Mutating a nanobody against the CS1 type fimbrial major subunit

The target is the CS1 type fimbrial major subunit from Enterobacterales.

Target sequence: MLSLDKHAIFPALLLAGAMSSGQAAPVDSADLDIILNVPEPTQYVRLPDSWAGRVNTMIFDRAQRRFFLPVALLTLRNDSGGFSATLETAPELAGQETSIPLTVSVCGKRLSTTGATGVLTPDAHRGVPFACPVEIRSSAVPENQPPGDYSGVIVMKFSATS

Starting nanobody, numbered sequentially rather than by an antibody scheme: DVQLVESGGGLVHPGGSLRLSCAASGRTFSIDRMGWFRQAPGKDREFVAAIILTVGFAYYADSVQGRFTISRDNDKNSVYLQMNSLKPEDTAVYYCAADDGLGDFDDPSGIDYWGRGTQVTVSS

Folding the sequences together gives this model.
Amino acid sequence: MLSLDKHAIFPALLLAGAMSSGQAAPVDSADLDIILNVPEPTQYVRLPDSWAGRVNTMIFDRAQRRFFLPVALLTLRNDSGGFSATLETAPELAGQETSIPLTVSVCGKRLSTTGATGVLTPDAHRGVPFACPVEIRSSAVPENQPPGDYSGVIVMKFSATS
Amino acid sequence: DVQLVESGGGLVHPGGSLRLSCAASGRTFSIDRMGWFRQAPGKDREFVAAIILTVGFAYYADSVQGRFTISRDNDKNSVYLQMNSLKPEDTAVYYCAADDGLGDFDDPSGIDYWGRGTQVTVSS
């Protein structure tokens, strides 16, 4: 007599997913540290607790062949207006020989190292906390990506606008 | 690939409302954002609104903020644009657009998929 318990349900589901999977992740690890740099003390930007102070293992999307993190929400507040944001270094997962470039978007706007992204929140939210999605993902990873451990650090610098 | 089909365009008086719909079909798992652009006669195609499909976060061009609302129904692979307080300057062909989330959605050169467009005419 086969009876399902709570633990058997989860392992059985994982086995079914693994049996239907055509591709495993192309690397041994894909670990990301995410840091906020908020230099103005009168502004507030907060990562969700699920990301803060942790090494975040990126998930491989088999269908698109890309790494990503589940979307998380920043909490933002600026009494005087909105925010701009930049990346301090090029976003990537670095391996021993190669890297996997990443795209970082906040409030639907892609961040870069060279330019400040404009207003991330409308003026209507002045002085009111606002939640804003952060999306971190790679482009499609080629089939011949060298294996091994990949890691990176994302440093997002926020500045108040107006 | 992904196909986008718009509907709901038409003729309205200034101050009126329309609701546009866009249904995506095909390899819809490859898209992360959907939204709308518009092109008035003799002008460049311009961004109107976008929504991030996984979380429902919406953002808009300044010219339509507060008047237009984008929404999604992920079960139907569809997005909708509710257009209120329409003005003659909103007259354009409205295009549904989708991308994989890697670029800025407000740049038409980075869009992966386009619909064929639906005409919206606001006439006094």

All structures here are computed, and each verdict on binding is a prediction drawn from the modelled interface, not a measurement.

The first mutant, L102G in CDR3, underperforms the starting design in silico. The binder's Leu102 rests against target Arg66 and Arg137, and with glycine the model finds no reliable binding pose. Glycine removes the side chain and loosens the backbone, either of which could be responsible. The starting design remains the baseline.

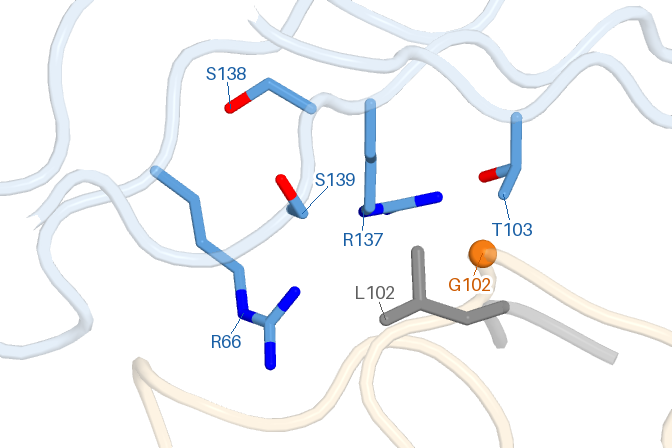
L102G near target Arg66, Arg137 and Ser139, with the old side chain in gray, the new residue in orange and the target's residues in blue. These views use one predicted model apiece and draw its polar contacts as dashes; the text follows the consensus of the predictions, so the two can differ.

V55I, in CDR2, is predicted to impair binding. Val55 makes a hydrophobic contact with target Val71, whereas the isoleucine mutant cannot be placed with confidence. Isoleucine is only a methylene larger, which suggests there is little spare room here.

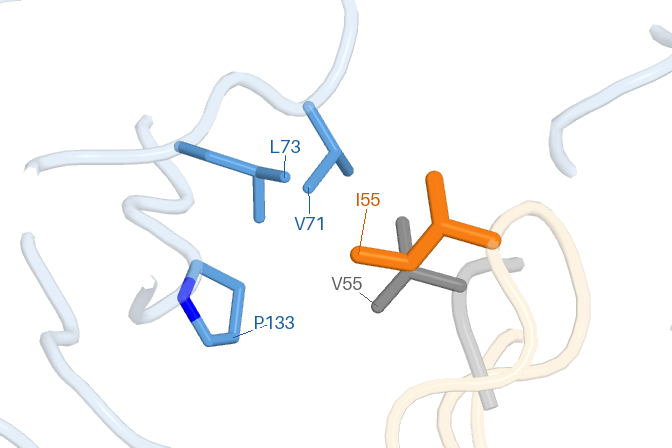
V55I beside target Val71, Leu73 and Pro133.

With I52L, also in CDR2, predicted binding is reduced. Ile52 lies against target Glu135, and the leucine mutant has no dependable pose. The two side chains are isomers, so shape is a likelier cause than size or hydrophobicity.

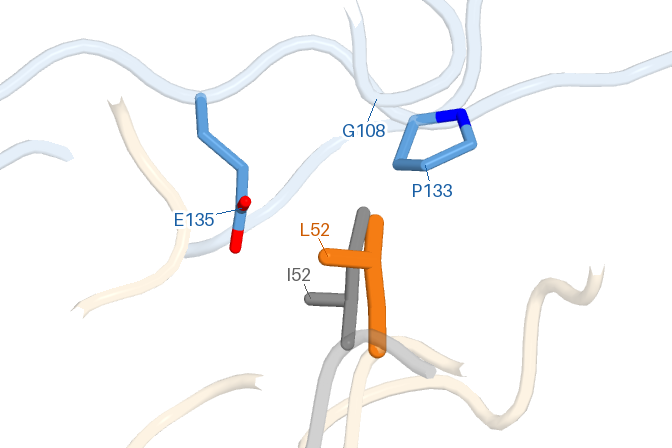
I52L with target Gly108, Pro133 and Glu135.

R33L, in CDR1, makes the modelled interface deteriorate. Arg33 donates a hydrogen bond to the backbone of target Gly108, which a leucine side chain cannot do. Losing the polar, charged group may be the cost, though the mutant's placement is too uncertain to tell.

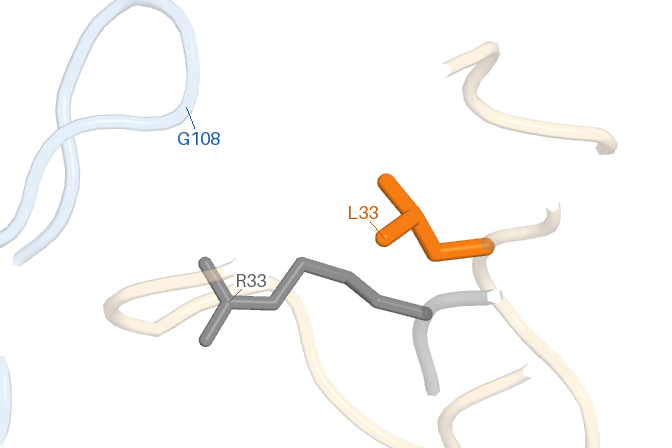
R33L next to target Gly108.

L102H, back in CDR3, underperforms in silico. Leucine's packing against target Arg66 and Arg137 again gives way to an uncertain pose. Since neither glycine nor a polar ring substitutes, the position seems to suit an aliphatic group that can lie along the arginine stems.

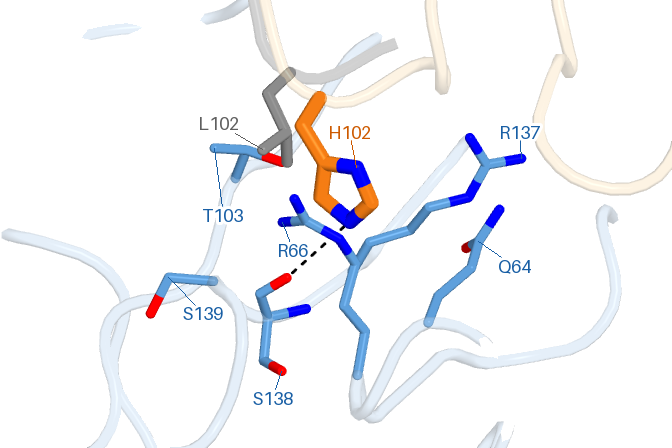
L102H among target Gln64, Arg66, Thr103 and Arg137.

I52T leaves predicted binding essentially unchanged. The smaller Thr52 only grazes target Glu135, but its CDR2 neighbour Thr54 gains a hydrogen bond to that residue, perhaps offsetting the lost packing. Threonine also shares isoleucine's branch at the beta carbon, which leucine lacks. The baseline keeps Ile52.

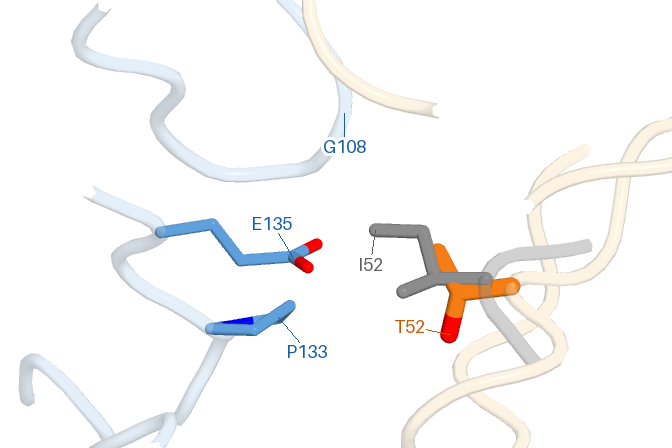
I52T near target Gly108, Pro133 and Glu135.

F29Y, in CDR1, performs on a par with the baseline in silico. The hydrogen bond to target Gln64 comes from this residue's backbone and survives the swap. Tyr29 adds contact with target Ala63 to no evident benefit, so Phe29 stays.

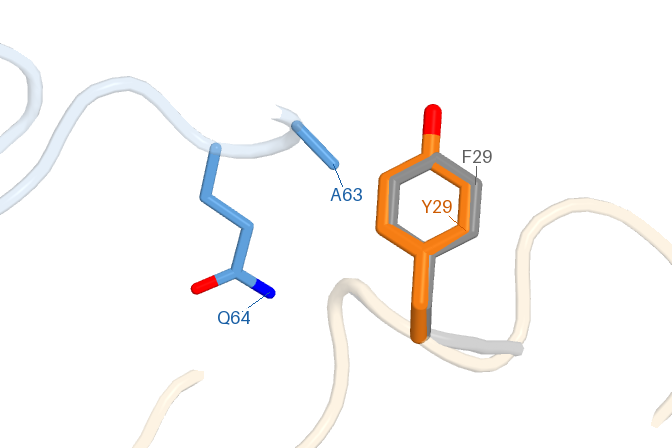
F29Y beside target Ala63 and Gln64.

Y59K, in CDR2, is predicted to impair binding severely. Tyr59 lies over target Gly108 and hydrogen bonds to its backbone, while lysine yields no credible pose. A flat ring suits the exposed backbone of a glycine. A flexible lysine probably covers it poorly and may be repelled by target Lys109.

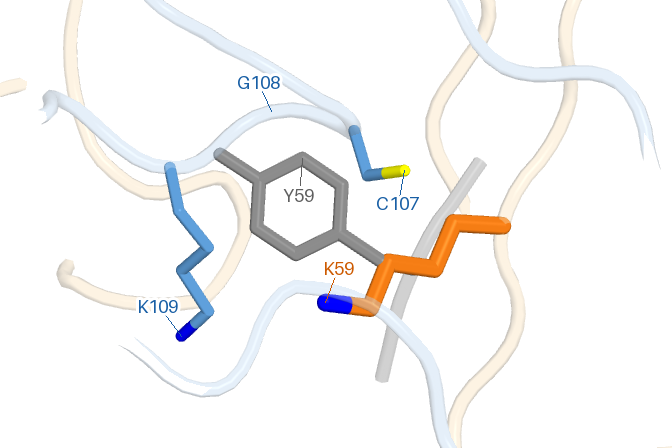
Y59K with target Cys107, Gly108 and Lys109.

With D100N, in CDR3, the modelled interface improves. Asp100 forms a salt bridge with target Arg66 and a backbone hydrogen bond to target Arg137. Neutral Asn100 gives these up and bonds to Arg66 through its backbone. Other binder residues step in: Asp32 gains a salt bridge with Arg66, Arg33 gains one with target Glu135, and the backbone of Gly101 bonds to Arg137. The benefit plausibly comes from this rearranged network, which appears to outweigh the lost charge pair. D100N becomes the baseline.

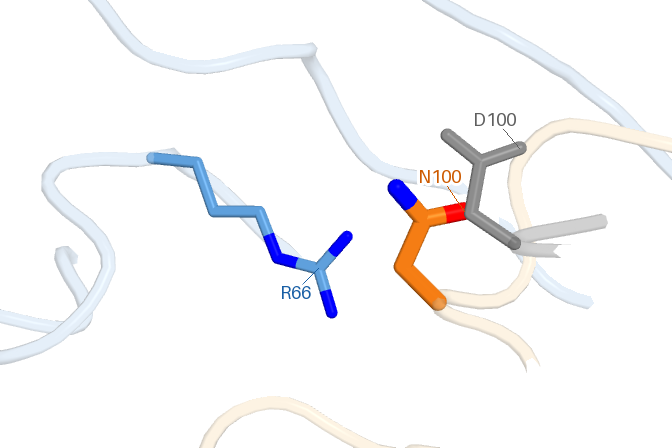
D100N next to target Arg66.

D106E, further along CDR3, outperforms this new baseline in silico. Both aspartate and glutamate form a salt bridge with target Lys109, so the contacts alone do not explain the gain. The longer side chain may reach the lysine with less strain. The baseline is now D100N/D106E.

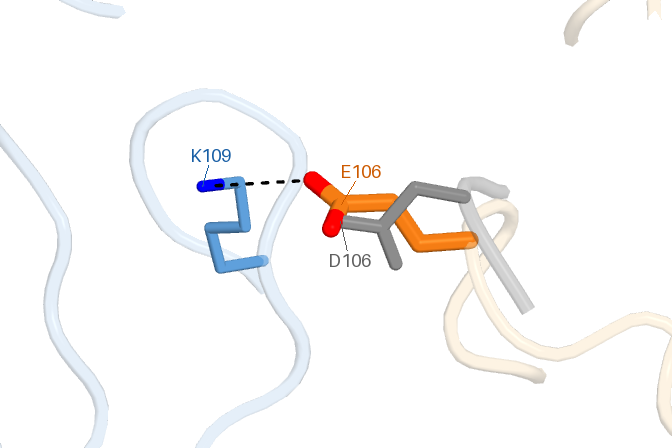
D106E next to target Lys109.

F57E, in CDR2, sharply reduces predicted binding. Phe57 sits on a nonpolar patch formed by target Cys107, Phe130 and Pro133, and the glutamate mutant has no trustworthy pose. A carboxylate is costly to bury and would probably find no partner there to replace the water it sheds.

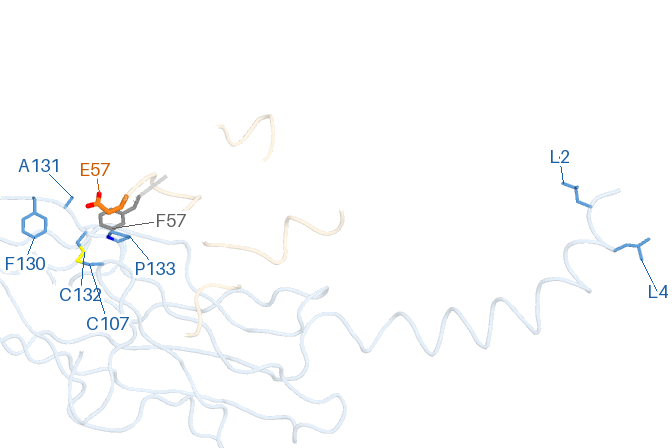
F57E among target Cys107, Phe130, Cys132 and Pro133.

With D32Y, in CDR1, the modelled interface deteriorates badly. Asp32 forms salt bridges with target Arg66 and Arg137. Tyr32 instead leans on target Val71 and Glu135, hydrogen bonding to the latter. Elsewhere, the binder's Phe29 loses contact with target Gln64, Asn100 with target Arg66, and Leu102 with target Ser139. The acid appears to anchor the surrounding interface in a way the new ring contacts cannot.

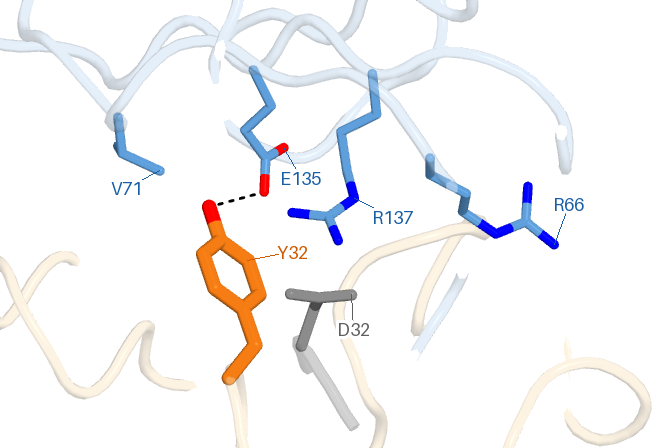
D32Y with target Arg66, Val71, Glu135 and Arg137.

E106W, in CDR3, brings no clear change in predicted binding. The salt bridge with target Lys109 disappears, but Trp106 lies against target Gly108 and Lys109 and hydrogen bonds to the backbone of target Cys107. The pose shifts: the binder's Tyr59 gains packing with target Cys107 and Pro133, its Asp62 bonds to target Thr121, and its Phe57 leaves Cys107. This looks like an even trade between different sets of contacts, and Glu106 is retained.

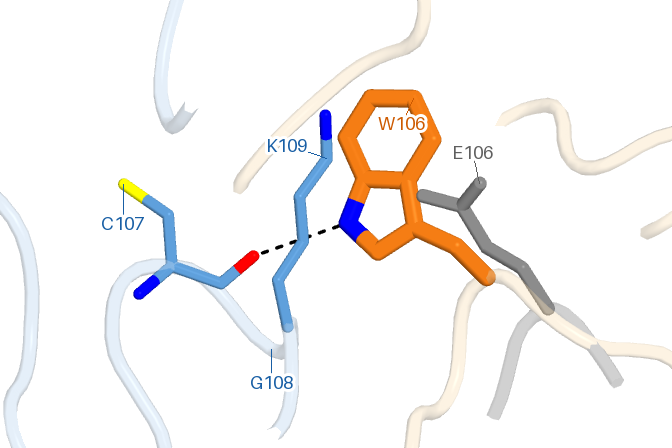
E106W beside target Cys107, Gly108 and Lys109.

T54A, in CDR2, is predicted to improve binding. Thr54 only brushes target Val71, whereas Ala54 packs against it. Trimming the branched, polar side chain may let the loop settle closer to this hydrophobic residue. The mutation is carried forward, making the baseline T54A/D100N/D106E.

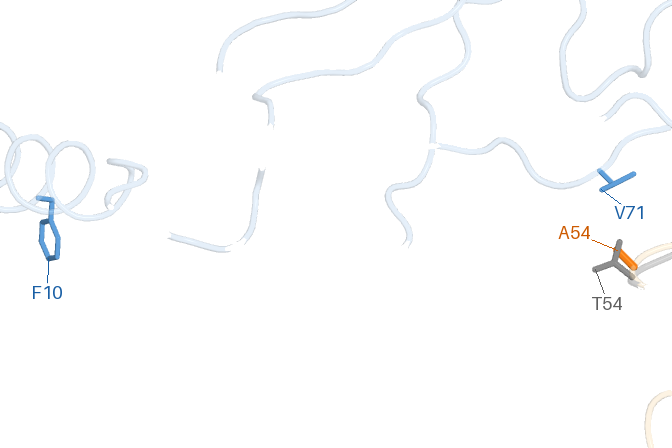
T54A near target Phe10 and Val71.

V55L underperforms that baseline by a wide margin in silico. Val55 touches target Val71 and Pro133, while Leu55 keeps Val71 but exchanges Pro133 for target Leu73. Its CDR2 neighbours suffer too, as Ala54 loses target Val71 and Phe57 loses target Cys107. Together with V55I, this suggests that a side chain larger than valine props the loop away from the surface.

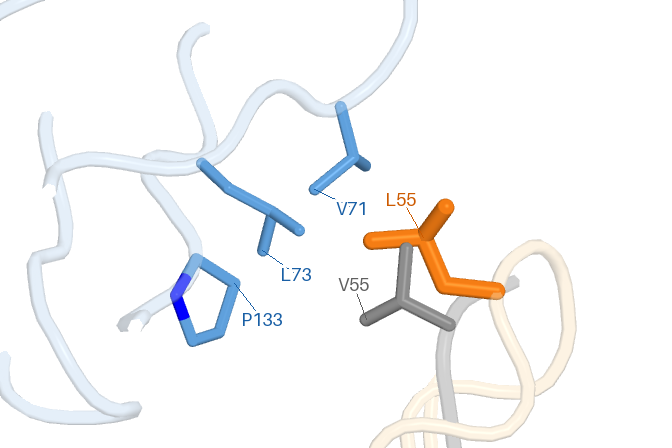
V55L with target Val71, Leu73 and Pro133.

I52L, now made on the T54A/D100N/D106E baseline, greatly reduces predicted binding. Leu52 contacts target Pro133 and Glu135 just as Ile52 does, but the binder's Ala54 no longer reaches target Val71. Moving the branch point probably disturbs how CDR2 sits, which would fit both the earlier leucine result and the tolerance of threonine.

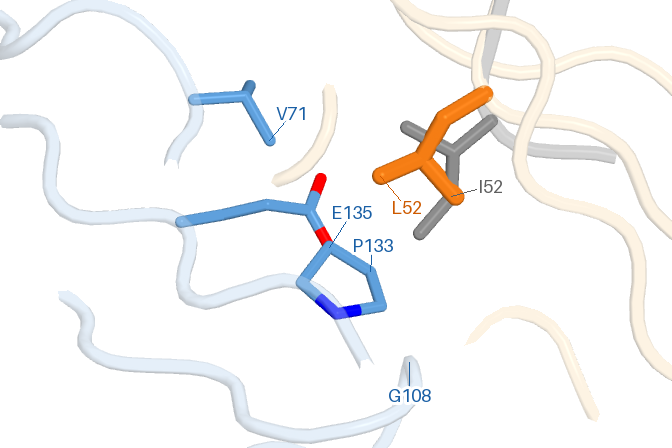
I52L among target Val71, Gly108, Pro133 and Glu135.

The best design overall is T54A/D100N/D106E. It far outperforms the starting nanobody in silico, and its interface is modelled with confidence.

Final sequence: DVQLVESGGGLVHPGGSLRLSCAASGRTFSIDRMGWFRQAPGKDREFVAAIILAVGFAYYADSVQGRFTISRDNDKNSVYLQMNSLKPEDTAVYYCAADNGLGDFEDPSGIDYWGRGTQVTVSS

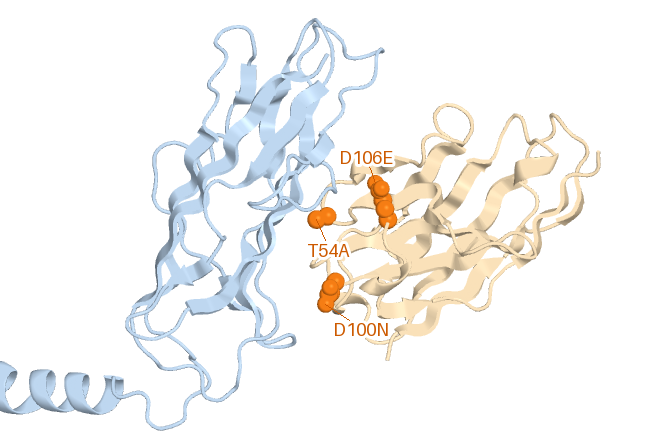
The whole final complex, with the target in pale blue, the binder in pale orange and the side chains changed by T54A/D100N/D106E as orange spheres.

Against this target, the predictions favor a closely fitted, mostly nonpolar CDR2. Alanine at binder position 54 and valine at 55 meet target Val71, and a beta-branched residue at 52 sits by target Pro133 and Glu135. Phe57 covers the target patch of Cys107, Phe130, Cys132 and Pro133, and Tyr59 covers target Gly108.

Around that core, they favor matched charges: Asp32 facing target Arg66 and Arg137, and Arg33 facing target Glu135. In CDR3, neutral asparagine is preferred to aspartate at 100, with the backbones of Asn100 and Gly101 bonding to the same target arginines. Leu102 rests on target Arg137 and Ser139, and Asp104, never varied, bonds to the backbone of target Arg110. At 106, glutamate suits target Lys109 better than aspartate does, and tryptophan does about as well as glutamate through other contacts.

The predictions argue against enlarging Val55, placing leucine at 52, exchanging the rings at 57 or 59 for charged side chains, removing the charge at 32 or 33, and replacing Leu102 with glycine or histidine.